Q: The target is an HTH LytTR-type domain-containing protein from Clostridia.

Target sequence: MCKEKVSDIIYFERTGRKIVMYSRSSEAIAIYGSLAEIYNLLYDEGFEYINKSVVVNFYQVTNIKNNCVKFADGNYIEISRSRRTFIMDKFFDVVK

Starting antibody Fv: VH: QVQLQQSGPELVKPGVSVKISCKASGYTFTFYWTYWVKQRPGQGLEWIGWIQPHNGNTKYNEKFKGKATLTADTSSSTASMQLSSLTSEDSAVYFCARRSLSSFKYWGQGTSVTVSS VL: DIVLTQSPASLAVSLGQRATISCRASESLILLFLNLLNWYQQKPGQPPKLLIYRASNLASGIPARFSGSGSRTDFTLTINPVEADDVATYYCQQTRSETLTFGSGTKLEIK

In silico complex, binder last:
Amino acid sequence: MCKEKVSDIIYFERTGRKIVMYSRSSEAIAIYGSLAEIYNLLYDEGFEYINKSVVVNFYQVTNIKNNCVKFADGNYIEISRSRRTFIMDKFFDVVK
Amino acid sequence: QVQLQQSGPELVKPGVSVKISCKASGYTFTFYWTYWVKQRPGQGLEWIGWIQPHNGNTKYNEKFKGKATLTADTSSSTASMQLSSLTSEDSAVYFCARRSLSSFKYWGQGTSVTVSS
Amino acid sequence: DIVLTQSPASLAVSLGQRATISCRASESLILLFLNLLNWYQQKPGQPPKLLIYRASNLASGIPARFSGSGSRTDFTLTINPVEADDVATYYCQQTRSETLTFGSGTKLEIK
Repeated sequence: MCKEKVSDIIYFERTGRKIVMYSRSSEAIAIYGSLAEIYNLLYDEGFEYINKSVVVNFYQVTNIKNNCVKFADGNYIEISRSRRTFIMDKFFDVVK
Repeated sequence: QVQLQQSGPELVKPGVSVKISCKASGYTFTFYWTYWVKQRPGQGLEWIGWIQPHNGNTKYNEKFKGKATLTADTSSSTASMQLSSLTSEDSAVYFCARRSLSSFKYWGQGTSVTVSS
Repeated sequence: DIVLTQSPASLAVSLGQRATISCRASESLILLFLNLLNWYQQKPGQPPKLLIYRASNLASGIPARFSGSGSRTDFTLTINPVEADDVATYYCQQTRSETLTFGSGTKLEIK
């Protein structure tokens, strides 16, 4: 079993009743807890909701383009319309 | 440079309200929640609530609902707490704090509130 | 609410000796493989000062004679060796729950 680091986490996604954690260092893992609990835990470490179902580690985002956050593996996730300005500002704060 | 500067001490009569301010500097105020903590003389620490400055969302400890009201002014980077209908039980030092790494490294200096008859 | 029980309530230790403070939680403090228990030092007239975060991580600027251990529900702060500057009250705190709680405190004195 690999030991997870917070910095290796890419994003969390609510899928039905589960929260799935996606990480650079391991296979995707279903975890206990609500997405709100995860956000409360990590919001001050570069994590933020980009839509109702996804919390992203902005240290893992390579760029934001066309209202999507993009990751190193080429995957991308769309940012909800209501969050666009806040997300752009937070991304620039994180990359500084 | 992260700094939280609180307003000065208050000496007030029972039944009135008081507003304590906490001015943030050295960080982006809207990206971090501001937490409030109470400490009665010679006693431990109680969490009062937090506020998310960018949207005004709050969470209160049930014990303080109706007693404390949290607000934030993003243009001045200032969080405020109003305490209403003061009694002797409200005499305490009140702290604001900012979280980092699931813990509280950054605290205001504290604001003493004394309720006298 | 998660209750944190600290022991002892007060402790007198000779200079140069070891002080050990216990904190027990009413339920597990683990979320996402992290133990969400912090330790603070507080001197009169000052805000709390972070010593240890996430059970065992030494906060920046804190001397290595402070250390934290434990997991899930049982946690320990160790001060070794105790110095005169360590006279203070020590609090554990959990951030596992949205409703944050603190232990009742342990007052450390030099005997």

All structures and changes in binding described here are predictions, not measurements.

With each chain numbered sequentially, VH L101 in CDR-H3 lies against target E45. Would you expect VH L101R to give a stronger or weaker binder?

A: Neither; predicted binding is comparable, so the starting design remains the reference. The arginine rests against E45 without forming a salt bridge, so its charge apparently adds little.

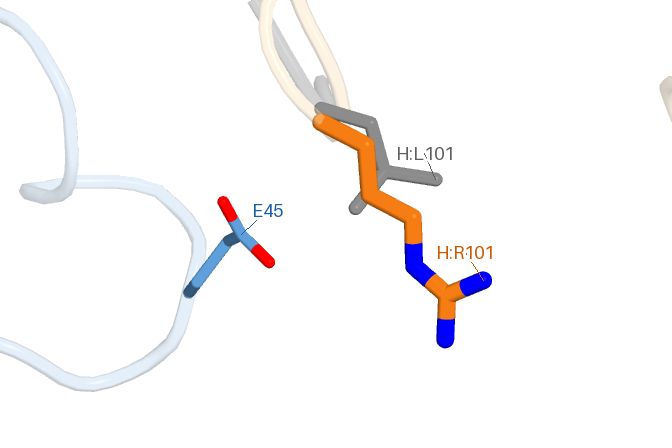
VH L101R beside target E45, with the old side chain gray, the new one orange and the target's residues blue. Throughout, dashed lines are the polar contacts of just the one model drawn; the text goes by what most predictions agree on, which may be fewer bonds.

Q: VL F33 in CDR-L1 nestles against target E4, V6 and I9. How does predicted binding shift, if at all, with VL F33H?

A: It shifts downward. Histidine touches target K3 instead, and a new backbone hydrogen bond from VH L101 to target D44 does not compensate. The more polar ring probably suits the valine and isoleucine poorly.

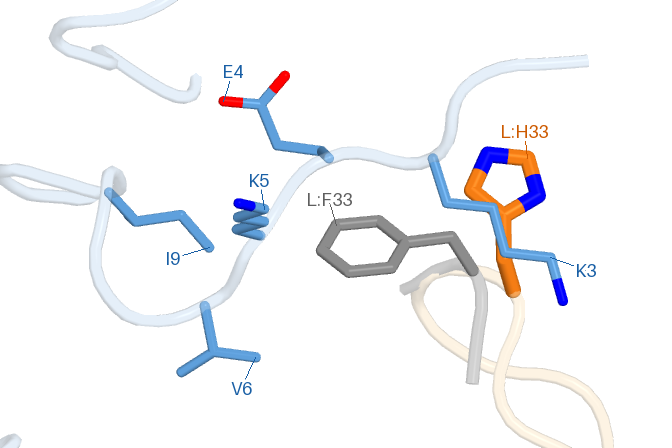
VL F33H with target K3, E4, K5, V6 and I9.

Q: VL R54 in CDR-L2 forms a salt bridge with target E45. Would VL R54Q be a predicted gain or loss?

A: A loss. Glutamine finds no lasting contact. VH R99 and VH S100 also lose their bonds to target D44, while contacts shift toward target Y43. The charge pair seems to help seat the neighboring loop.

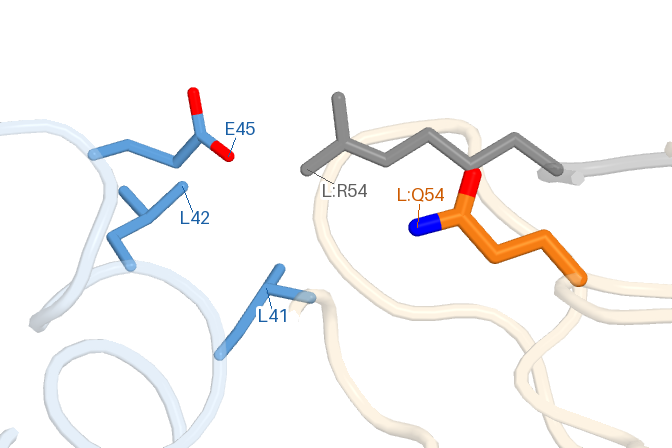
VL R54Q with target L41, L42 and E45.

Q: If VL F33I replaces the ring lying on target E4, V6 and I9, is the modelled binder stronger or weaker?

A: Weaker. Isoleucine only grazes E4. It is hydrophobic, but the shorter, branched side chain probably cannot cover the same patch.

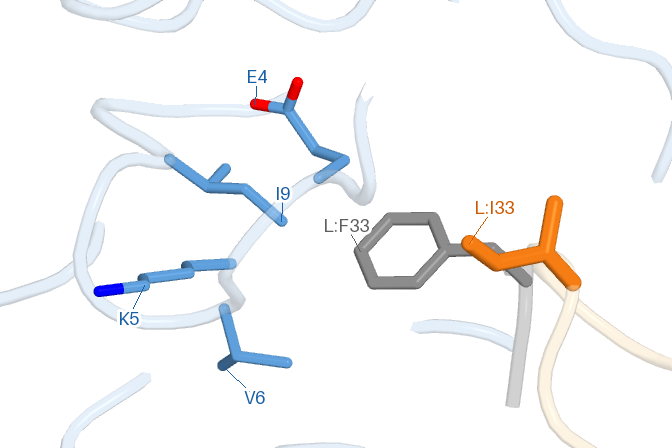
VL F33I with target E4, K5, V6 and I9.

Q: VH Y32 in CDR-H1 rests on target D44. Does VH Y32F shift computed binding?

A: It doesn't shift appreciably, and the reference stays. Phenylalanine keeps the contact, suggesting that the hydroxyl is dispensable.

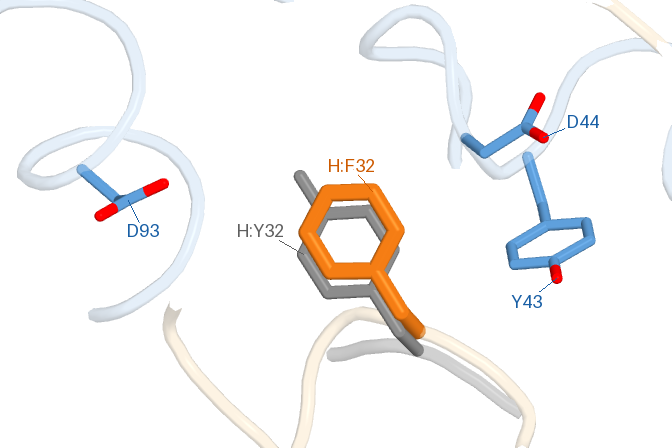
VH Y32F with target Y43, D44 and D93.

Q: VH Y35 in CDR-H1 just brushes target N40 and Y43. Is VH Y35F expected to be a gain or a loss?

A: Neither one, so tyrosine stays. Phenylalanine still skims Y43, and this hydroxyl also appears to contribute little.

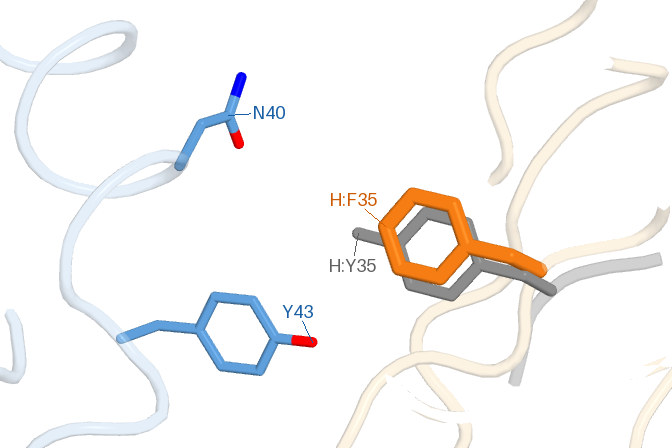
VH Y35F with target N40 and Y43.

Q: VH R99 in CDR-H3 hydrogen-bonds to target N40 and the backbones of N40 and L41, leans on Y43 and forms a salt bridge with D44. Would you call VH R99K stronger or weaker in the predictions?

A: Stronger, and it becomes the reference. Lysine keeps the N40 backbone bond and the Y43 contact but drops the others, while the VH L101 backbone gains a hydrogen bond to D44. The smaller charged group may let the loop settle better, though the contacts alone don't explain the gain.

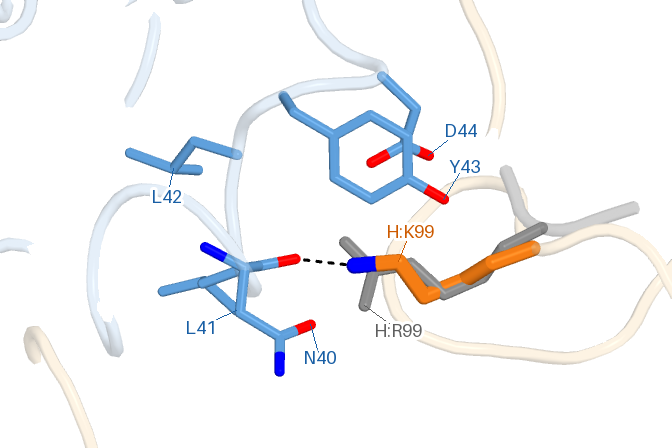
VH R99K with target N40, L41, L42, Y43 and D44.

Q: VL L36 in CDR-L1 sits against target L41. Which way does predicted binding move with VL L36F?

A: Downward. The ring still meets L41, but VL L32 and VL L34 lose their hold on it, and VH L101 leaves target E45. Although VH gains contacts elsewhere, the extra bulk seems to displace useful neighbors.

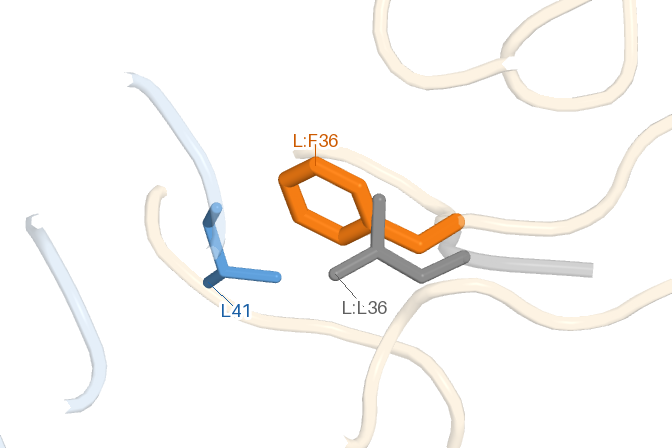
VL L36F with target L41.

Q: In the current reference, VL F33 touches target E4 and V6. Would VL F33L be a computed gain or loss?

A: A loss. Leucine makes no steady contact, and VH L101 lets go of target D44 and E45, though VH K99 gains a bond to the target L41 backbone. As with isoleucine, hydrophobicity without a broad ring appears insufficient.

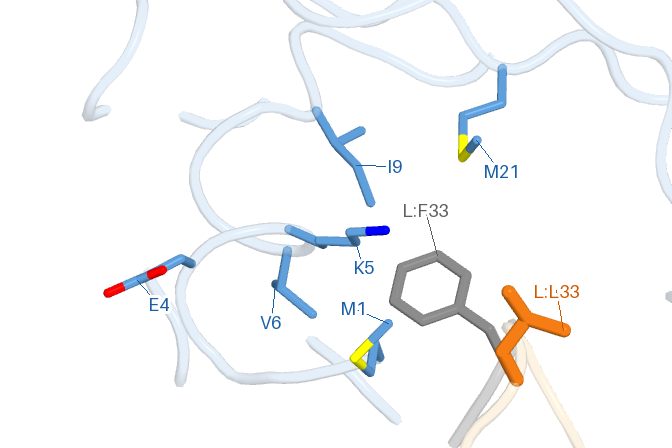
VL F33L with target M1, E4, K5, V6, I9 and M21.

Q: VH L101 now touches target E45 and bonds through its backbone to D44. Is VH L101F predicted to bind more strongly or more weakly?

A: More weakly. Phenylalanine keeps both contacts and also reaches target K3, L41 and L42. However, VL R54 loses its salt bridge to E45, and VL L32 and VL L34 come off L41. The ring may gain its contacts at the expense of better ones.

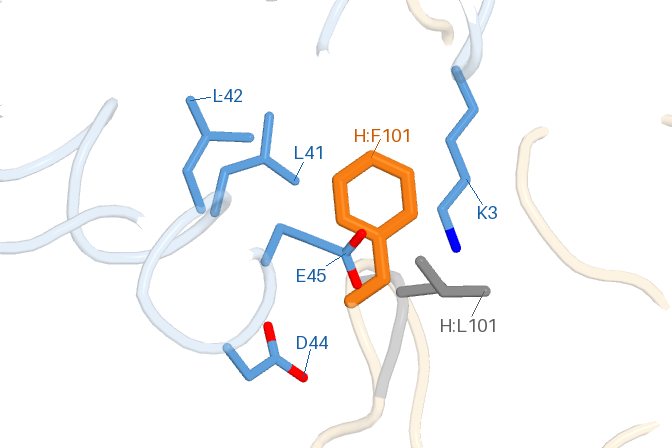
VH L101F with target K3, L41, L42, D44 and E45.

Q: With VH K99 in place and VL F33 on target E4 and V6, how does VL F33H shift modelled binding?

A: Downward again. Histidine once more moves to target K3, and a hydrogen bond to target Y43 from VH Y35 replaces the one from the VH W33 backbone. This position seems to need a ring that is also nonpolar.

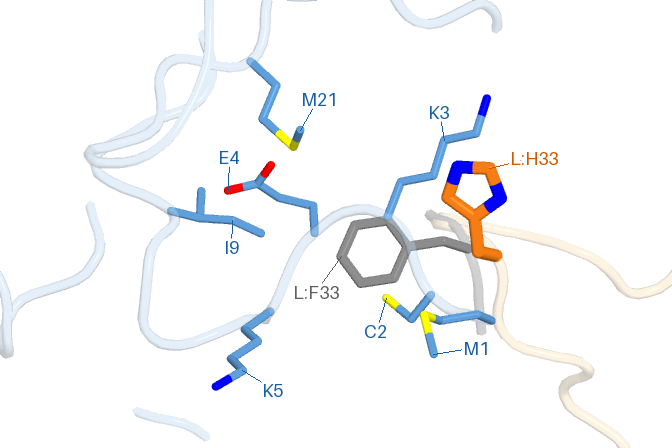
VL F33H with target M1, C2, K3, E4, K5, I9 and M21.

Q: VH Y35 makes only glancing contact with target N40 and Y43. Would VH Y35I be a predicted gain or loss?

A: A large loss, with no reliable placement of the antibody on the target. Since phenylalanine is tolerated, the ring may support the shape of the binding site. A residue can matter even when it hardly meets the target.

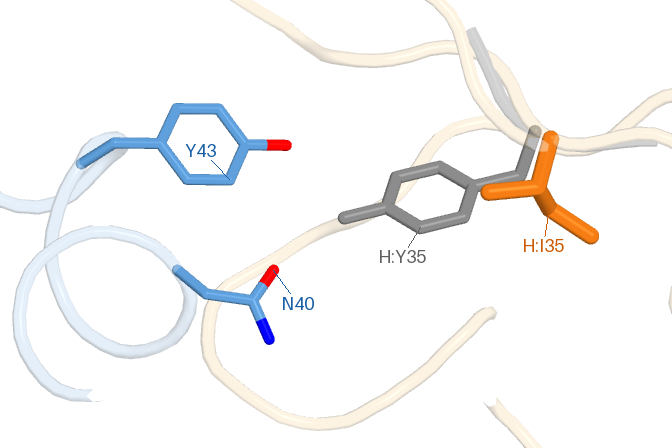
VH Y35I with target N40 and Y43.

Q: VL L31 in CDR-L1 lies against target E37 and L41. Would you expect VL L31K to be stronger or weaker?

A: Stronger in the prediction, so it joins VH R99K in the reference. Lysine keeps the L41 contact. VH T28 bonds to target D93, VH K99 bonds to the L41 backbone and VL F33 reaches target M21, while VL L34 leaves L41 and VL R96 loses its salt bridge to E37. Positive charge may suit this acidic neighborhood, but the lysine forms no salt bridge, so the cause is uncertain.

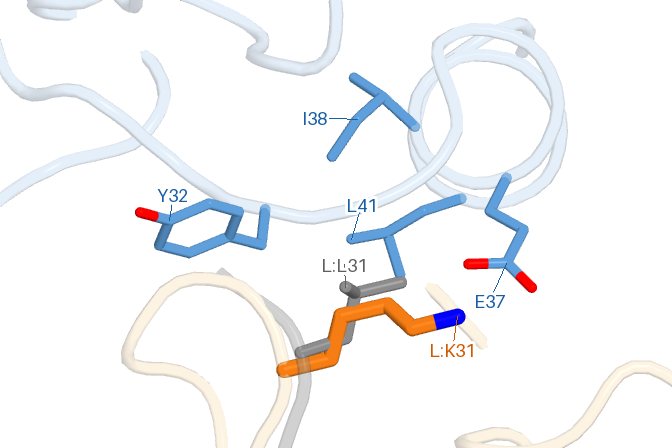
VL L31K with target Y32, E37, I38 and L41.

Q: VH H54 in CDR-H2 rests against target F86. Does computed binding shift with VH H54Y?

A: Not appreciably, and histidine stays. Tyrosine meets the same F86, so either ring seems adequate.

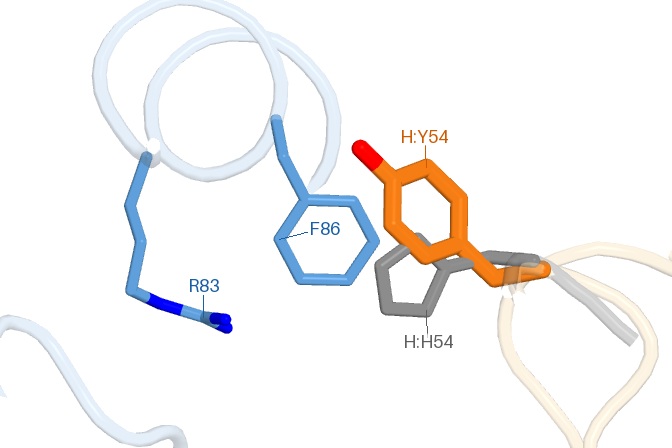
VH H54Y with target R83 and F86.

Q: VL R54 still pairs with target E45. Is VL R54F a gain or a loss for predicted binding?

A: A large loss; the complex can no longer be modelled with confidence. Like glutamine, phenylalanine cannot form the salt bridge, and a bulky nonpolar ring is probably an even poorer neighbor for the glutamate.

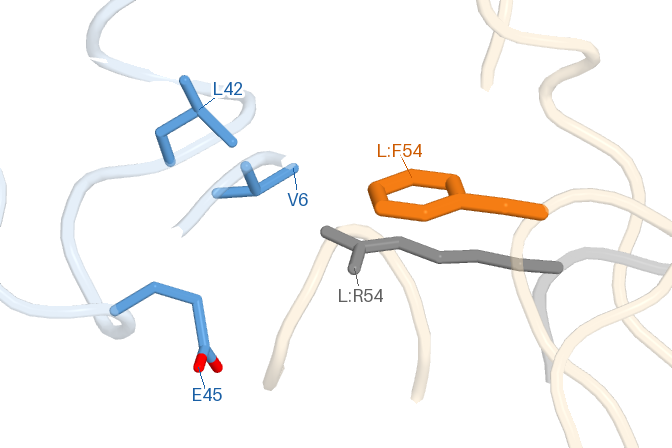
VL R54F with target V6, L42 and E45.

Q: VL L36 contacts target L41. Would VL L36P make the modelled binder stronger or weaker?

A: Neither, so leucine stays. Proline only brushes L41, while VL L32 gains contact with target I38 and L42. VH gains a hydrogen bond to target Y43 but loses those to D93, L41 and D44. The position seems to tolerate shrinking better than added bulk.

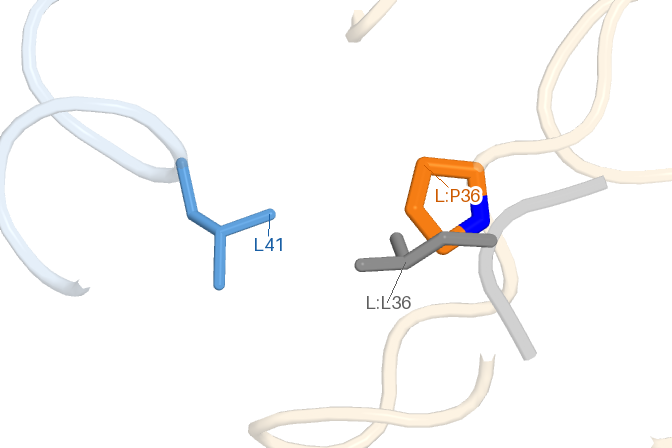
VL L36P with target L41.

Q: With VL K31 in the reference, VH L101 still meets target D44 and E45. How does VH L101F shift predicted binding now?

A: It shifts downward here too. Phenylalanine keeps the same contacts and nothing changes elsewhere, so contacts don't explain this loss. The earlier displacement of neighbors is therefore unlikely to be the whole story; the rigid ring may simply fit less well than flexible leucine or arginine.

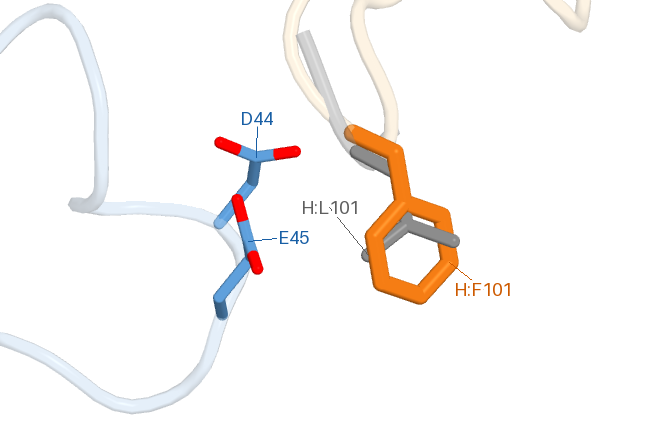
VH L101F with target D44 and E45.

Q: VH T30 in CDR-H1 lightly touches target F86. Would VH T30R be a computed gain or loss?

A: A gain, and it enters the reference. Arginine forms a salt bridge with target D89 without disturbing other contacts. Its length and charge probably let it reach a partner that threonine cannot use.

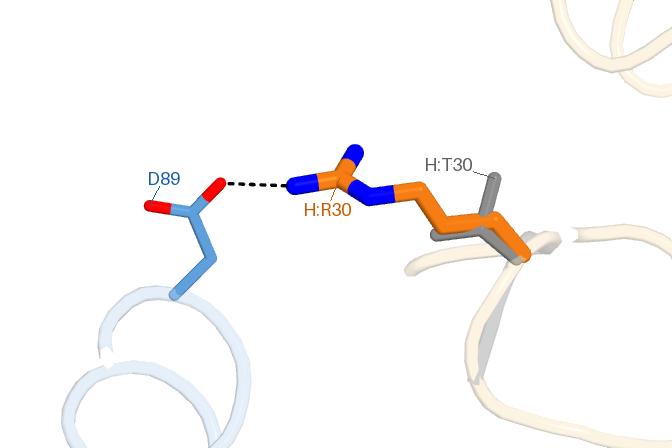
VH T30R with target D89.

Q: Which candidate is best overall?

A: The one carrying VH T30R/R99K and VL L31K. It is predicted to bind far better than the starting design, with a confidently modelled interface.

Final sequence: VH: QVQLQQSGPELVKPGVSVKISCKASGYTFRFYWTYWVKQRPGQGLEWIGWIQPHNGNTKYNEKFKGKATLTADTSSSTASMQLSSLTSEDSAVYFCARKSLSSFKYWGQGTSVTVSS VL: DIVLTQSPASLAVSLGQRATISCRASESLIKLFLNLLNWYQQKPGQPPKLLIYRASNLASGIPARFSGSGSRTDFTLTINPVEADDVATYYCQQTRSETLTFGSGTKLEIK

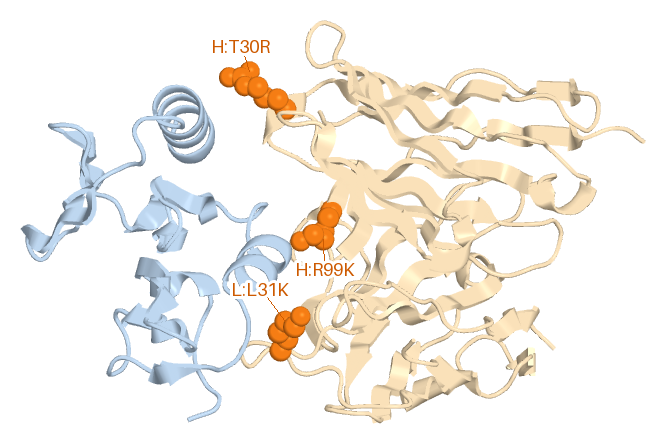
The final complex, with the target pale blue, the binder pale orange and the side chains that differ from the start as orange spheres.

Q: What does this target want from a binder?

A: The predictions favor positive side chains that reach its acidic residues: VH R30 to target D89, VL R54 to target E45, and VH K99, which in the final model does form a salt bridge with target D44 as well as bonding to the N40 and L41 backbones. Lysine is also favored at VL position 31, beside target L41.

Aromatic and nonpolar groups carry much of the rest. VL F33 covers the patch around target V6, I9 and M21, and VL L32 meets target F12, I38 and L41. VH W33 lies along target Y39, N40 and Y43, and VH F31 along target F86, D89, K90 and D93, although those residues and VL L32 are untested by substitution. VH position 35 appears to need an aromatic ring, while VH positions 32 and 54 accept the alternative rings tried.

The predictions argue against removing the charge at VL position 54, replacing VL F33 with histidine or an aliphatic residue, and putting phenylalanine at VL position 36 or VH position 101. VL E98 remains close to the like charge of target E37, a possible liability that no candidate tests.